# Side-chain substitutions in a minibinder against RusA

A histidine, able both to hydrogen-bond and to pack through its ring, sat in the middle of a β-strand at this site on the target, the crossover junction endodeoxyribonuclease RusA from Bifidobacterium.

Target sequence: MEQPSEFTLCLPGDPVPKGRPRVYNGHAMTPKRTVRAEERLFAEFRLKYPQAKPYQCPVRLEAEFWMSHRGRPDLDNLLKLVLDSLNGVAYVDDAQVVESHAAKRMPDLWVYGAKGKYRKRKSGDPYTCCGHEYEPHLYIRIKPLPEWEPKERKQS

Starting minibinder, 72 residues: MYILRAEIKKYEDKYYLLVQIIDKETGELLEMWTYYSLKSEKIAERIYERHREYYKKLGGYEFELYYFNLDN

Structure prediction before any mutation:
């Protein structure tokens, strides 16, 4: 059975970042929201690709974070959750990620109102980014790069 | 107004490129690209120049490029 030429995954809902551990009674614990997000990503991957094995070659990772709001969380924390969640799943080790592209998309501040004028976005308005409607979600693409490697300069 | 910030890092005879789009007013990181284990500084610079040319055409971007040597 041949492996897919790439993996893609779309998770509906507001993207979740890698959270900092919280301290309970002197012990550090990973936030439950982070744990649930990682488990959900794994489950959705297994549902879509039940027989796929992790890529063992270098890979390119693409992630788009379509947010319900502006501000936090930061893009690097959003990407970290994705990277950690796919370890041993889409690739053996995230050191295989030799190229990446991550983008955080947030709702427009201004929307076209009923009176033909732009107004500030309010709670309950449809989400738009550059005028294009969307629902909050996380999109992931992993592409194997089996022939990728730094080339050495050869001297005789 | 945005900043396209690039960092070229040398470590153990390999080069690493990070490219970021930052909202200049808020400091918010909007987009990032990473390129690991490039074989030369010129390759990293060529990749940066492709990003720079693209965003230069859009207008509204400032450009920053930094070099780091991590071998010491």
């Amino acid at each position: 059975m041949e492996q897919p030429s790439e993996f893609t995954l779309c998770l509906p809902g507001d993207p979740v970042p890698k959270g900092r551990p919280r301290v309970y009674n002197g012990h550090a614990m990973t936030p439950k929201r982070t744990v649930r997000a990682e488990e959900r990503l794994f489950a959705e991957f297994r549902l879509k690709y039940p027989q796929a094995k992790p890529y063992q070659c270098p890979v390119r990772l693409e992630a788009e974070f379509w947010m319900s709001h502006r501000g936090r969380p930061d893009l690097d924390n959003l990407l970290k959750l994705v990277l950690d969640s796919l370890n041993g799943v889409a690739y053996v080790d995230d050191a295989q990620v030799v190229e990446s592209h991550a983008a955080k998309r947030m709702p427009d501040l201004w929307v076209y109102g009923a009176k033909g004028k732009y107004r500030k976005r309010k709670s309950g308005d449809p989400y738009t980014c550059c005028g294009h409607e969307y629902e909050p979600h996380l999109y992931i693409r992993i592409k194997p790069l089996p022939e990728w490697e730094p080339k050495e300069r050869k001297q005789s | 107004m945005y900043i396209l910030r690039a960092e070229i890092k040398k470590y153990e005879d390999k080069y690493y490129l990070l490219v970021q789009i930052i909202d200049k007013e808020t400091g918010e990181l909007l987009e990032m690209w990473t390129y690991y284990s490039l074989k030369s500084e010129k390759i990293a610079e060529r990749i940066y120049e492709r990003h720079r040319e693209y965003y230069k055409k859009l207008g509204g971007y400032e450009f920053e490029l930094y070099y780091f040597n991590l071998d010491n």

All structures and binding effects described here were predicted by computation, and none was measured in an experiment.

In the starting model, the binder's third strand and the loop after it ran alongside the target strand bearing His101. Binder residues 30, 32, 34 and 36 formed backbone hydrogen bonds with target Lys104, Ala102, Ser100 and Val98, respectively. Each candidate was built from, and compared with, the best design up to that point, called the parent sequence.

1. L30Y replaced a binder strand leucine whose backbone paired with target Lys104. The candidate underperformed badly in silico. Tyr30 kept the pairing, hydrogen-bonded to target Arg70 and rested against target Met106, so the contacts did not explain the loss.

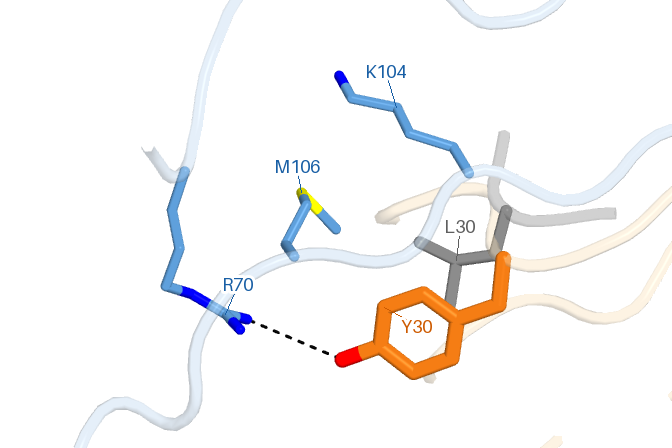
L30Y beside target Arg70, Lys104 and Met106, with the old side chain in gray, the new one in orange and target residues in blue. Here and below, any dashes link polar atoms that lie close in one sampled model; the text goes by what most predictions agree on, which may be fewer bonds.

2. E31R/Y36I changed two binder positions. Glu31, on the strand, had hydrogen-bonded to target His101, packed against target His101 and Ala103, and formed a salt bridge with target Arg105. Tyr36, in the loop, had paired with and leaned on target Val98. Predicted binding was sharply reduced, and no reliable bound arrangement emerged. Repulsion between Arg31 and the target's arginine was a plausible cause, although neither substitution was tested alone.

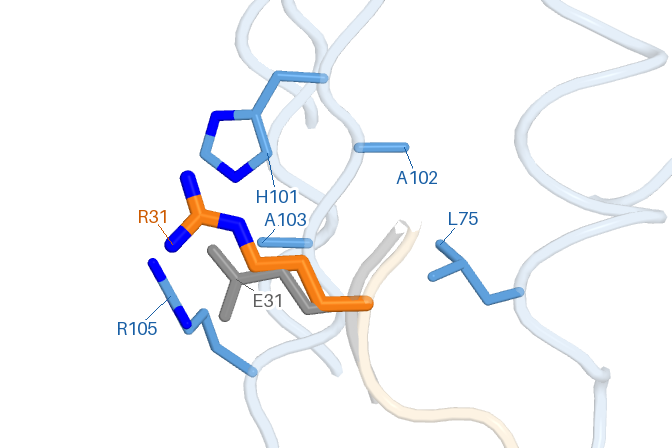
E31R overlaid on the parent's pose, with target Leu75, His101, Ala102, Ala103 and Arg105.

3. T34F/K39E replaced binder Thr34, bonded to target Ser100 through both backbone and side chain, and Lys39, a loop residue with no lasting target contact. The modelled interaction got weaker. Phe34 kept only the backbone bond and Glu39 found no partner, though binder Trp33 gained a hydrogen bond to target His101. Either the bulky ring or the reversed charge could have been responsible.

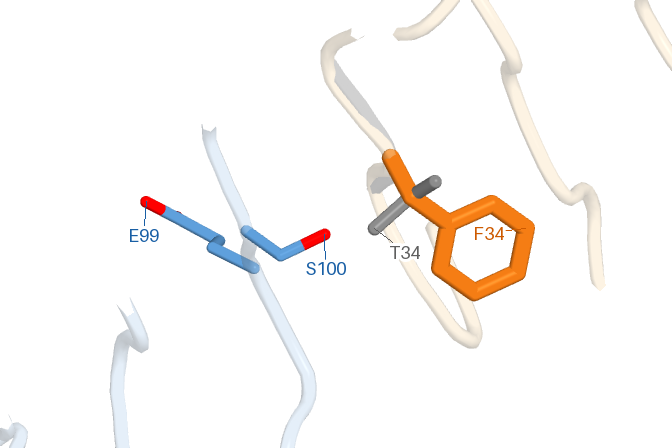
T34F beside target Glu99 and Ser100.

4. E31N/M32L altered neighbours on the binder strand. Glu31 had engaged target His101, Ala103 and Arg105, while Met32 had paired with target Ala102 and packed against the target's helical Leu75 and Leu79. This candidate was expected to be a much weaker binder. It could not be placed on the target with confidence, perhaps because the short, neutral asparagine could not form a salt bridge, though the leucine may have contributed.

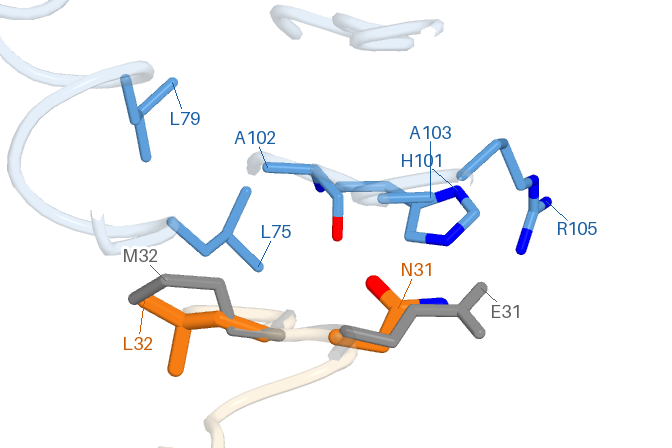
E31N/M32L overlaid on the parent's pose, with target Leu75, Leu79, His101, Ala102, Ala103 and Arg105.

5. L29I exchanged a binder loop leucine, which lay against target Leu75, for its isomer. The substitution was predicted to diminish binding greatly. The binder's position became uncertain, leaving no contacts to explain why so modest a change in shape cost so much.

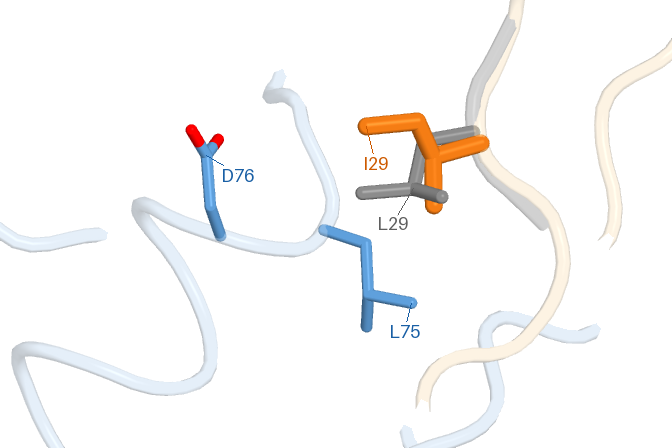
L29I overlaid on the parent's pose, near target Leu75 and Asp76.

6. K39Y put an aromatic ring in place of the binder loop lysine that had no regular partner. The candidate outperformed the parent sequence in silico and took its place. Tyr39 packed against target Lys151, and binder Tyr36 now reached target Val97. Binder Glu28 traded its salt bridge with target Lys104 for a hydrogen bond to the backbone of target Gly71. The ring probably helped by offering a broad face to the hydrocarbon stretch of the target's Lys151.

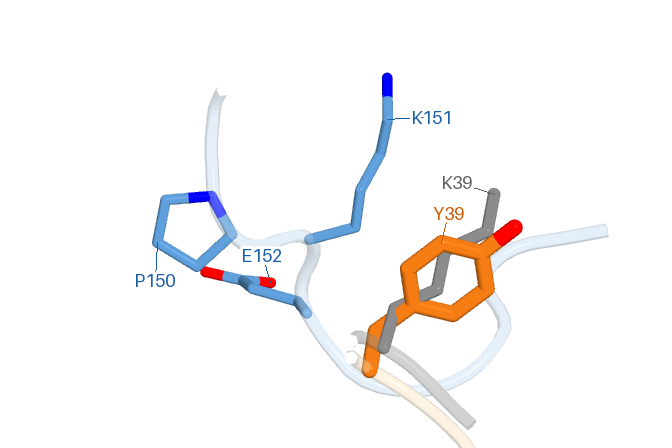
K39Y beside target Pro150, Lys151 and Glu152.

7. E31V placed a small hydrophobic residue where the binder's glutamate had met target His101, Ala103 and Arg105. The modelled interaction got much weaker. Val31 retained only the packing against target Ala103, which suggested that the hydrogen bond and salt bridge accounted for much of this position's value.

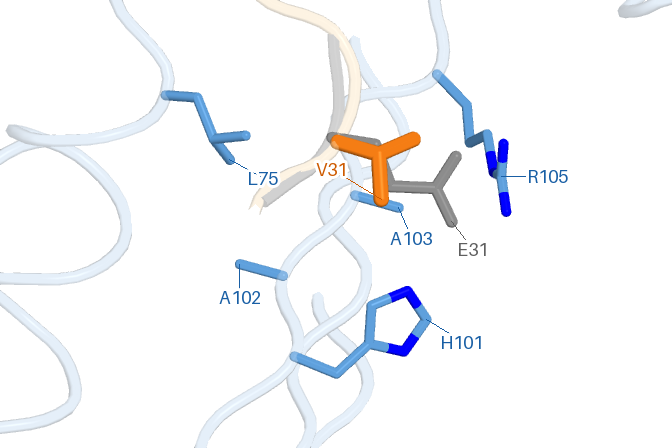
E31V among target Leu75, His101, Ala102, Ala103 and Arg105.

8. L30K introduced a positive charge at the binder position paired with target Lys104. Predicted binding was reduced. The backbone bond survived, but neighbouring binder Glu31 lost its salt bridge to target Arg105. Lysine may have been poorly suited to this basic stretch, although charge could not explain the earlier result with tyrosine.

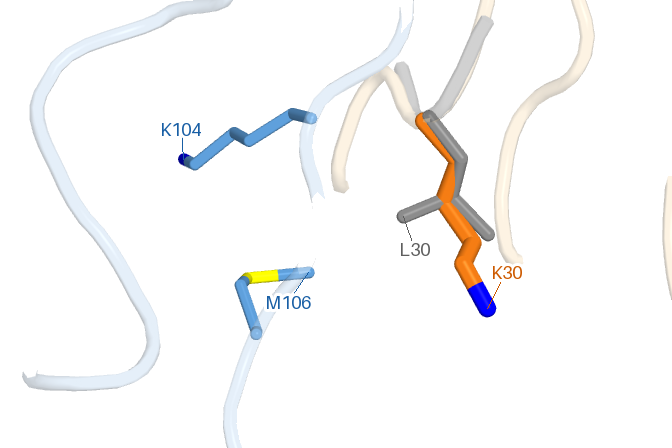
L30K beside target Lys104 and Met106.

9. W33S removed the large ring on the binder strand that had lain against target His101. The result was expected to be a weaker binder. Ser33 hydrogen-bonded to the histidine, but binder Thr34 lost hydrogen bonds to target Ser100 and binder Tyr36 left target Val97. A small polar group apparently could not replace the ring's packing, which may also have steadied the strand.

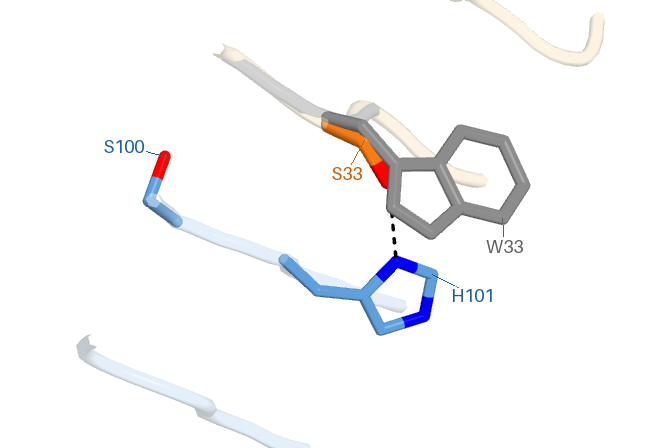
W33S beside target Ser100 and His101.

10. Y36F took the hydroxyl off the binder loop tyrosine that touched target Val97 and Val98. Predicted binding was essentially unchanged, and the parent sequence stayed. Phe36 kept the backbone bond and packing with target Val98 but no longer touched target Val97, so neither that contact nor the hydroxyl seemed important.

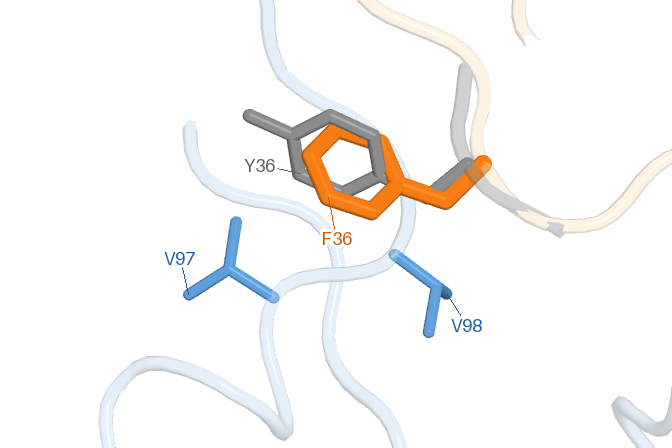
Y36F beside target Val97 and Val98.

11. E28L/E31M made two acidic binder residues hydrophobic. Glu28, in a loop, had contacted target Gly71 and Met106, and Glu31 had held target His101, Ala103 and Arg105. The pair was predicted to diminish binding. Leu28 packed against target Gly71 and Met106, Met31 touched only target Ala103, and binder Tyr36 lost target Val97. The missing polar contacts were a likely cause, but the two positions could not be separated.

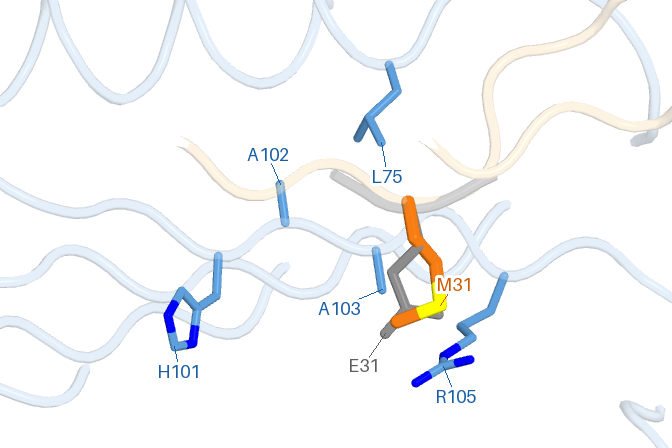
E31M among target Leu75, His101, Ala102, Ala103 and Arg105.

12. E31Y/W33N replaced both binder side chains that lay against target His101, including the partner of target Arg105. In silico, the candidate underperformed by a wide margin. No trustworthy complex was obtained, consistent with the losses seen when either position was changed alone.

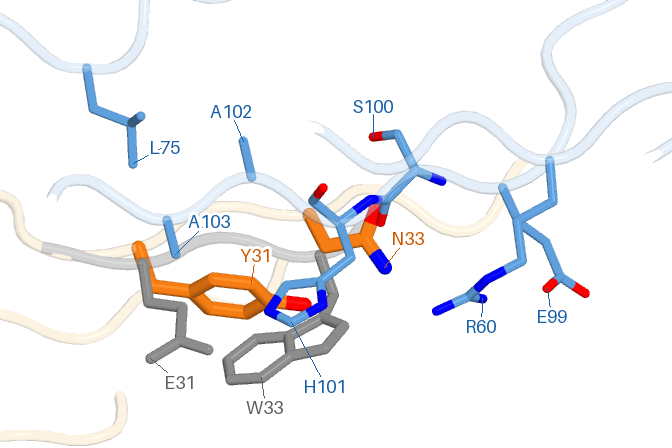
E31Y/W33N overlaid on the parent's pose, with target Arg60, Leu75 and Glu99 through Ala103.

13. E31S shortened the binder residue that spanned target His101, Ala103 and Arg105 while keeping it polar. The modelled interaction got weaker. Ser31 hydrogen-bonded to target His101 and the backbone of target Ala102, but made no salt bridge. Binder Thr34 also lost a bond to the backbone of target Ser100, and binder Tyr36 lost target Val97. Retained hydrogen bonding may explain why serine cost less than valine.

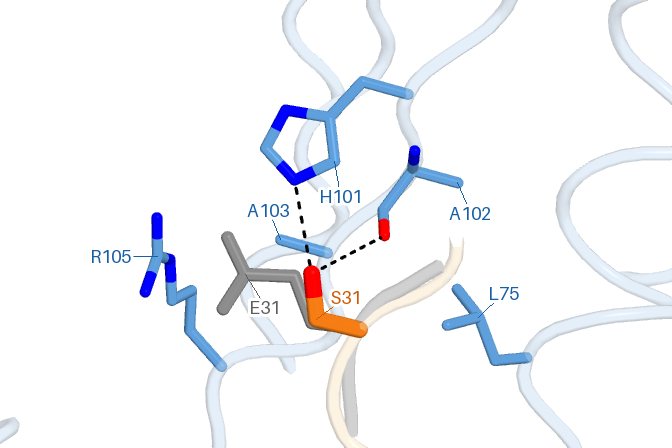
E31S among target Leu75, His101, Ala102, Ala103 and Arg105.

14. Y36K put a flexible, charged chain where the binder's ring had rested on target Val97 and Val98. Predicted binding was improved, and this candidate became the parent sequence. Lys36 preserved the tyrosine's contacts and added a hydrogen bond to the backbone of target Val97, while binder Glu28 switched from target Gly71 back to its salt bridge with target Lys104. Lysine plausibly suited the spot because its hydrocarbon stem could cover the valines while its charge complemented nearby backbone oxygens and target Asp94.

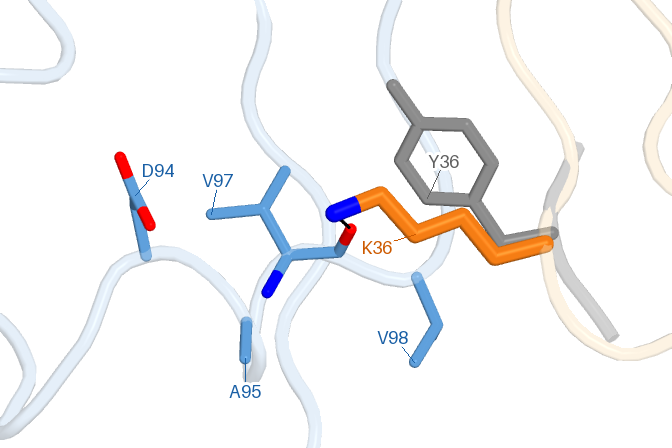
Y36K beside target Asp94, Ala95, Val97 and Val98.

15. K36R/R46W changed that lysine, in contact with target Val97 and Val98, along with Arg46, a binder helix residue with no consistent target contact. The candidate performed about as well as the parent sequence in silico and was not carried forward. Arg36 held only target Val98, Trp46 found no partner, and binder Ile43 lost its packing against target Lys151. Either positive residue may have served at position 36, although the second substitution clouded the comparison.

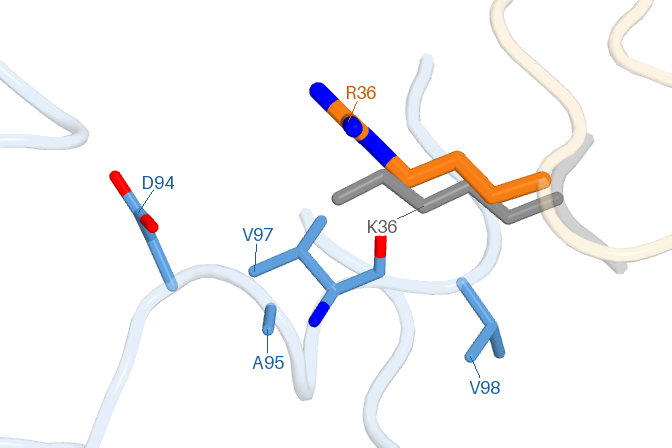
K36R beside target Asp94, Ala95, Val97 and Val98.

16. T34N exchanged the binder strand threonine, hydrogen-bonded to target Ser100, for another small polar residue. The modelled interaction stayed about level, so threonine was retained. Asn34 kept only the backbone pairing, and binder Met32 gained contact with target Asp76. Threonine's side-chain bonds thus appeared dispensable, making their loss an unlikely explanation for candidate 3.

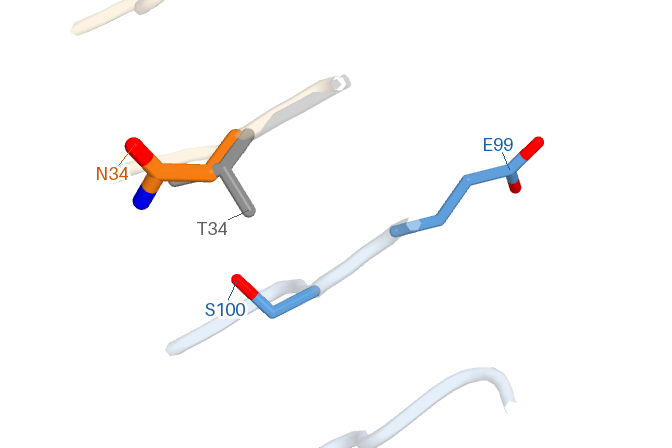
T34N beside target Glu99 and Ser100.

17. E31F/M32L replaced the binder glutamate facing target His101, Ala103 and Arg105, and the methionine lying on target Leu75 and Leu79. Together they were predicted to diminish binding severely. The model gave no dependable placement. Phenylalanine's inability to make glutamate's polar contacts was a likely reason, but M32L was again not isolated.

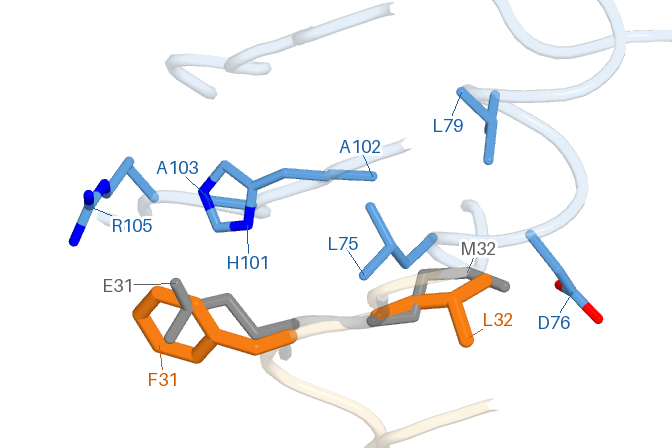
E31F/M32L overlaid on the parent's pose, with target Leu75, Asp76, Leu79, His101, Ala102, Ala103 and Arg105.

18. M32N put a short polar residue where the binder's methionine had packed against target Leu75 and Leu79. Predicted binding was about unchanged, and the parent sequence was kept. Asn32 still paired with target Ala102 but lost the packing, and binder Thr34 lost a bond to the backbone of target Ser100. This tolerance suggested that the backbone mattered most here, and pointed toward position 31 as the problem in candidates 4 and 17.

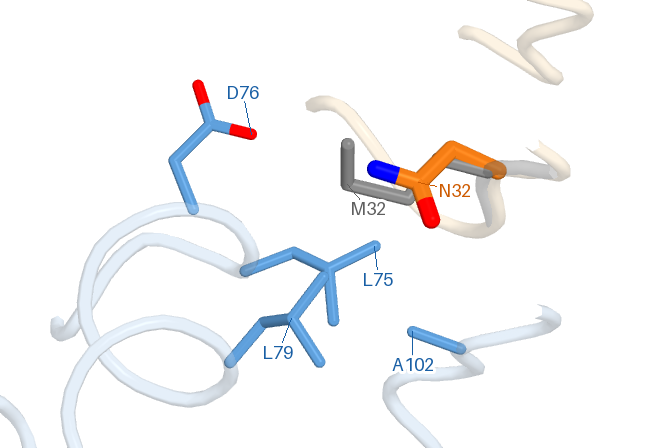
M32N among target Leu75, Asp76, Leu79 and Ala102.

19. L29V/S37Y altered the loops at either end of the binder strand. Leu29 had packed against target Leu75, and Ser37 had only grazed target Trp148 and Pro150. The combination was predicted to boost binding and was adopted. Tyr37 settled against target Val98 and Trp148, whereas Val29 scarcely reached target Leu75. Binder Met32 gained packing with target Asp76 and Ala102, binder Lys36 let go of target Val97, and binder Thr34 lost a bond to the backbone of target Ser100. The new aromatic packing may have outweighed the losses, but neither substitution could be credited alone.

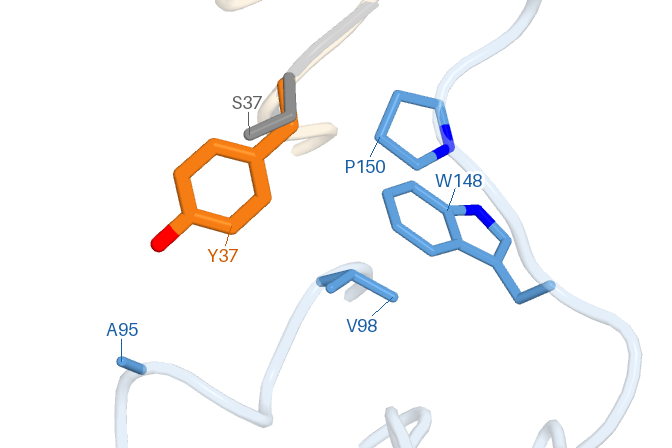
S37Y among target Ala95, Val98, Trp148 and Pro150.

Candidate 19 was the best overall. It carried L29V/Y36K/S37Y/K39Y, had a confidently modelled interface, and was expected to be a far stronger binder than the starting design.

Final sequence: MYILRAEIKKYEDKYYLLVQIIDKETGEVLEMWTYKYLYSEKIAERIYERHREYYKKLGGYEFELYYFNLDN

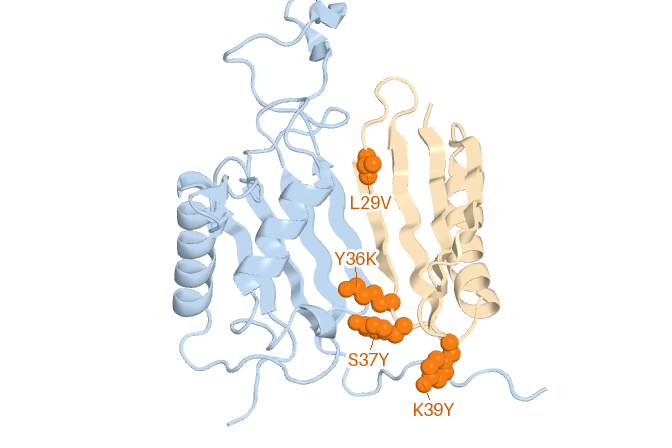
The final complex, with the target in pale blue, the binder in pale orange and the side chains that differ from the start as orange spheres.

Against this target, the predictions favored a binder that paired its backbone with target Val98 through Lys104, using positions 30, 32, 34 and 36. The clearest side-chain preference was for glutamate at binder position 31, facing target His101 and Arg105, with tryptophan at 33 against the same histidine and leucine at 30. Positions 32 and 34 each tolerated asparagine. Gains in predicted binding all involved the binder loop after the strand: lysine at 36 beside target Val98, tyrosine at 39 against target Pro150 and Lys151, and, together with valine at 29, tyrosine at 37 against target Val98 and Trp148.

The predictions disfavored every candidate that replaced binder Glu31, as well as serine at 33, tyrosine or lysine at 30, isoleucine at 29 and the T34F/K39E pair. On the whole, they favored preserving the strand and its partners for the target's histidine while extending contact from the adjoining loop.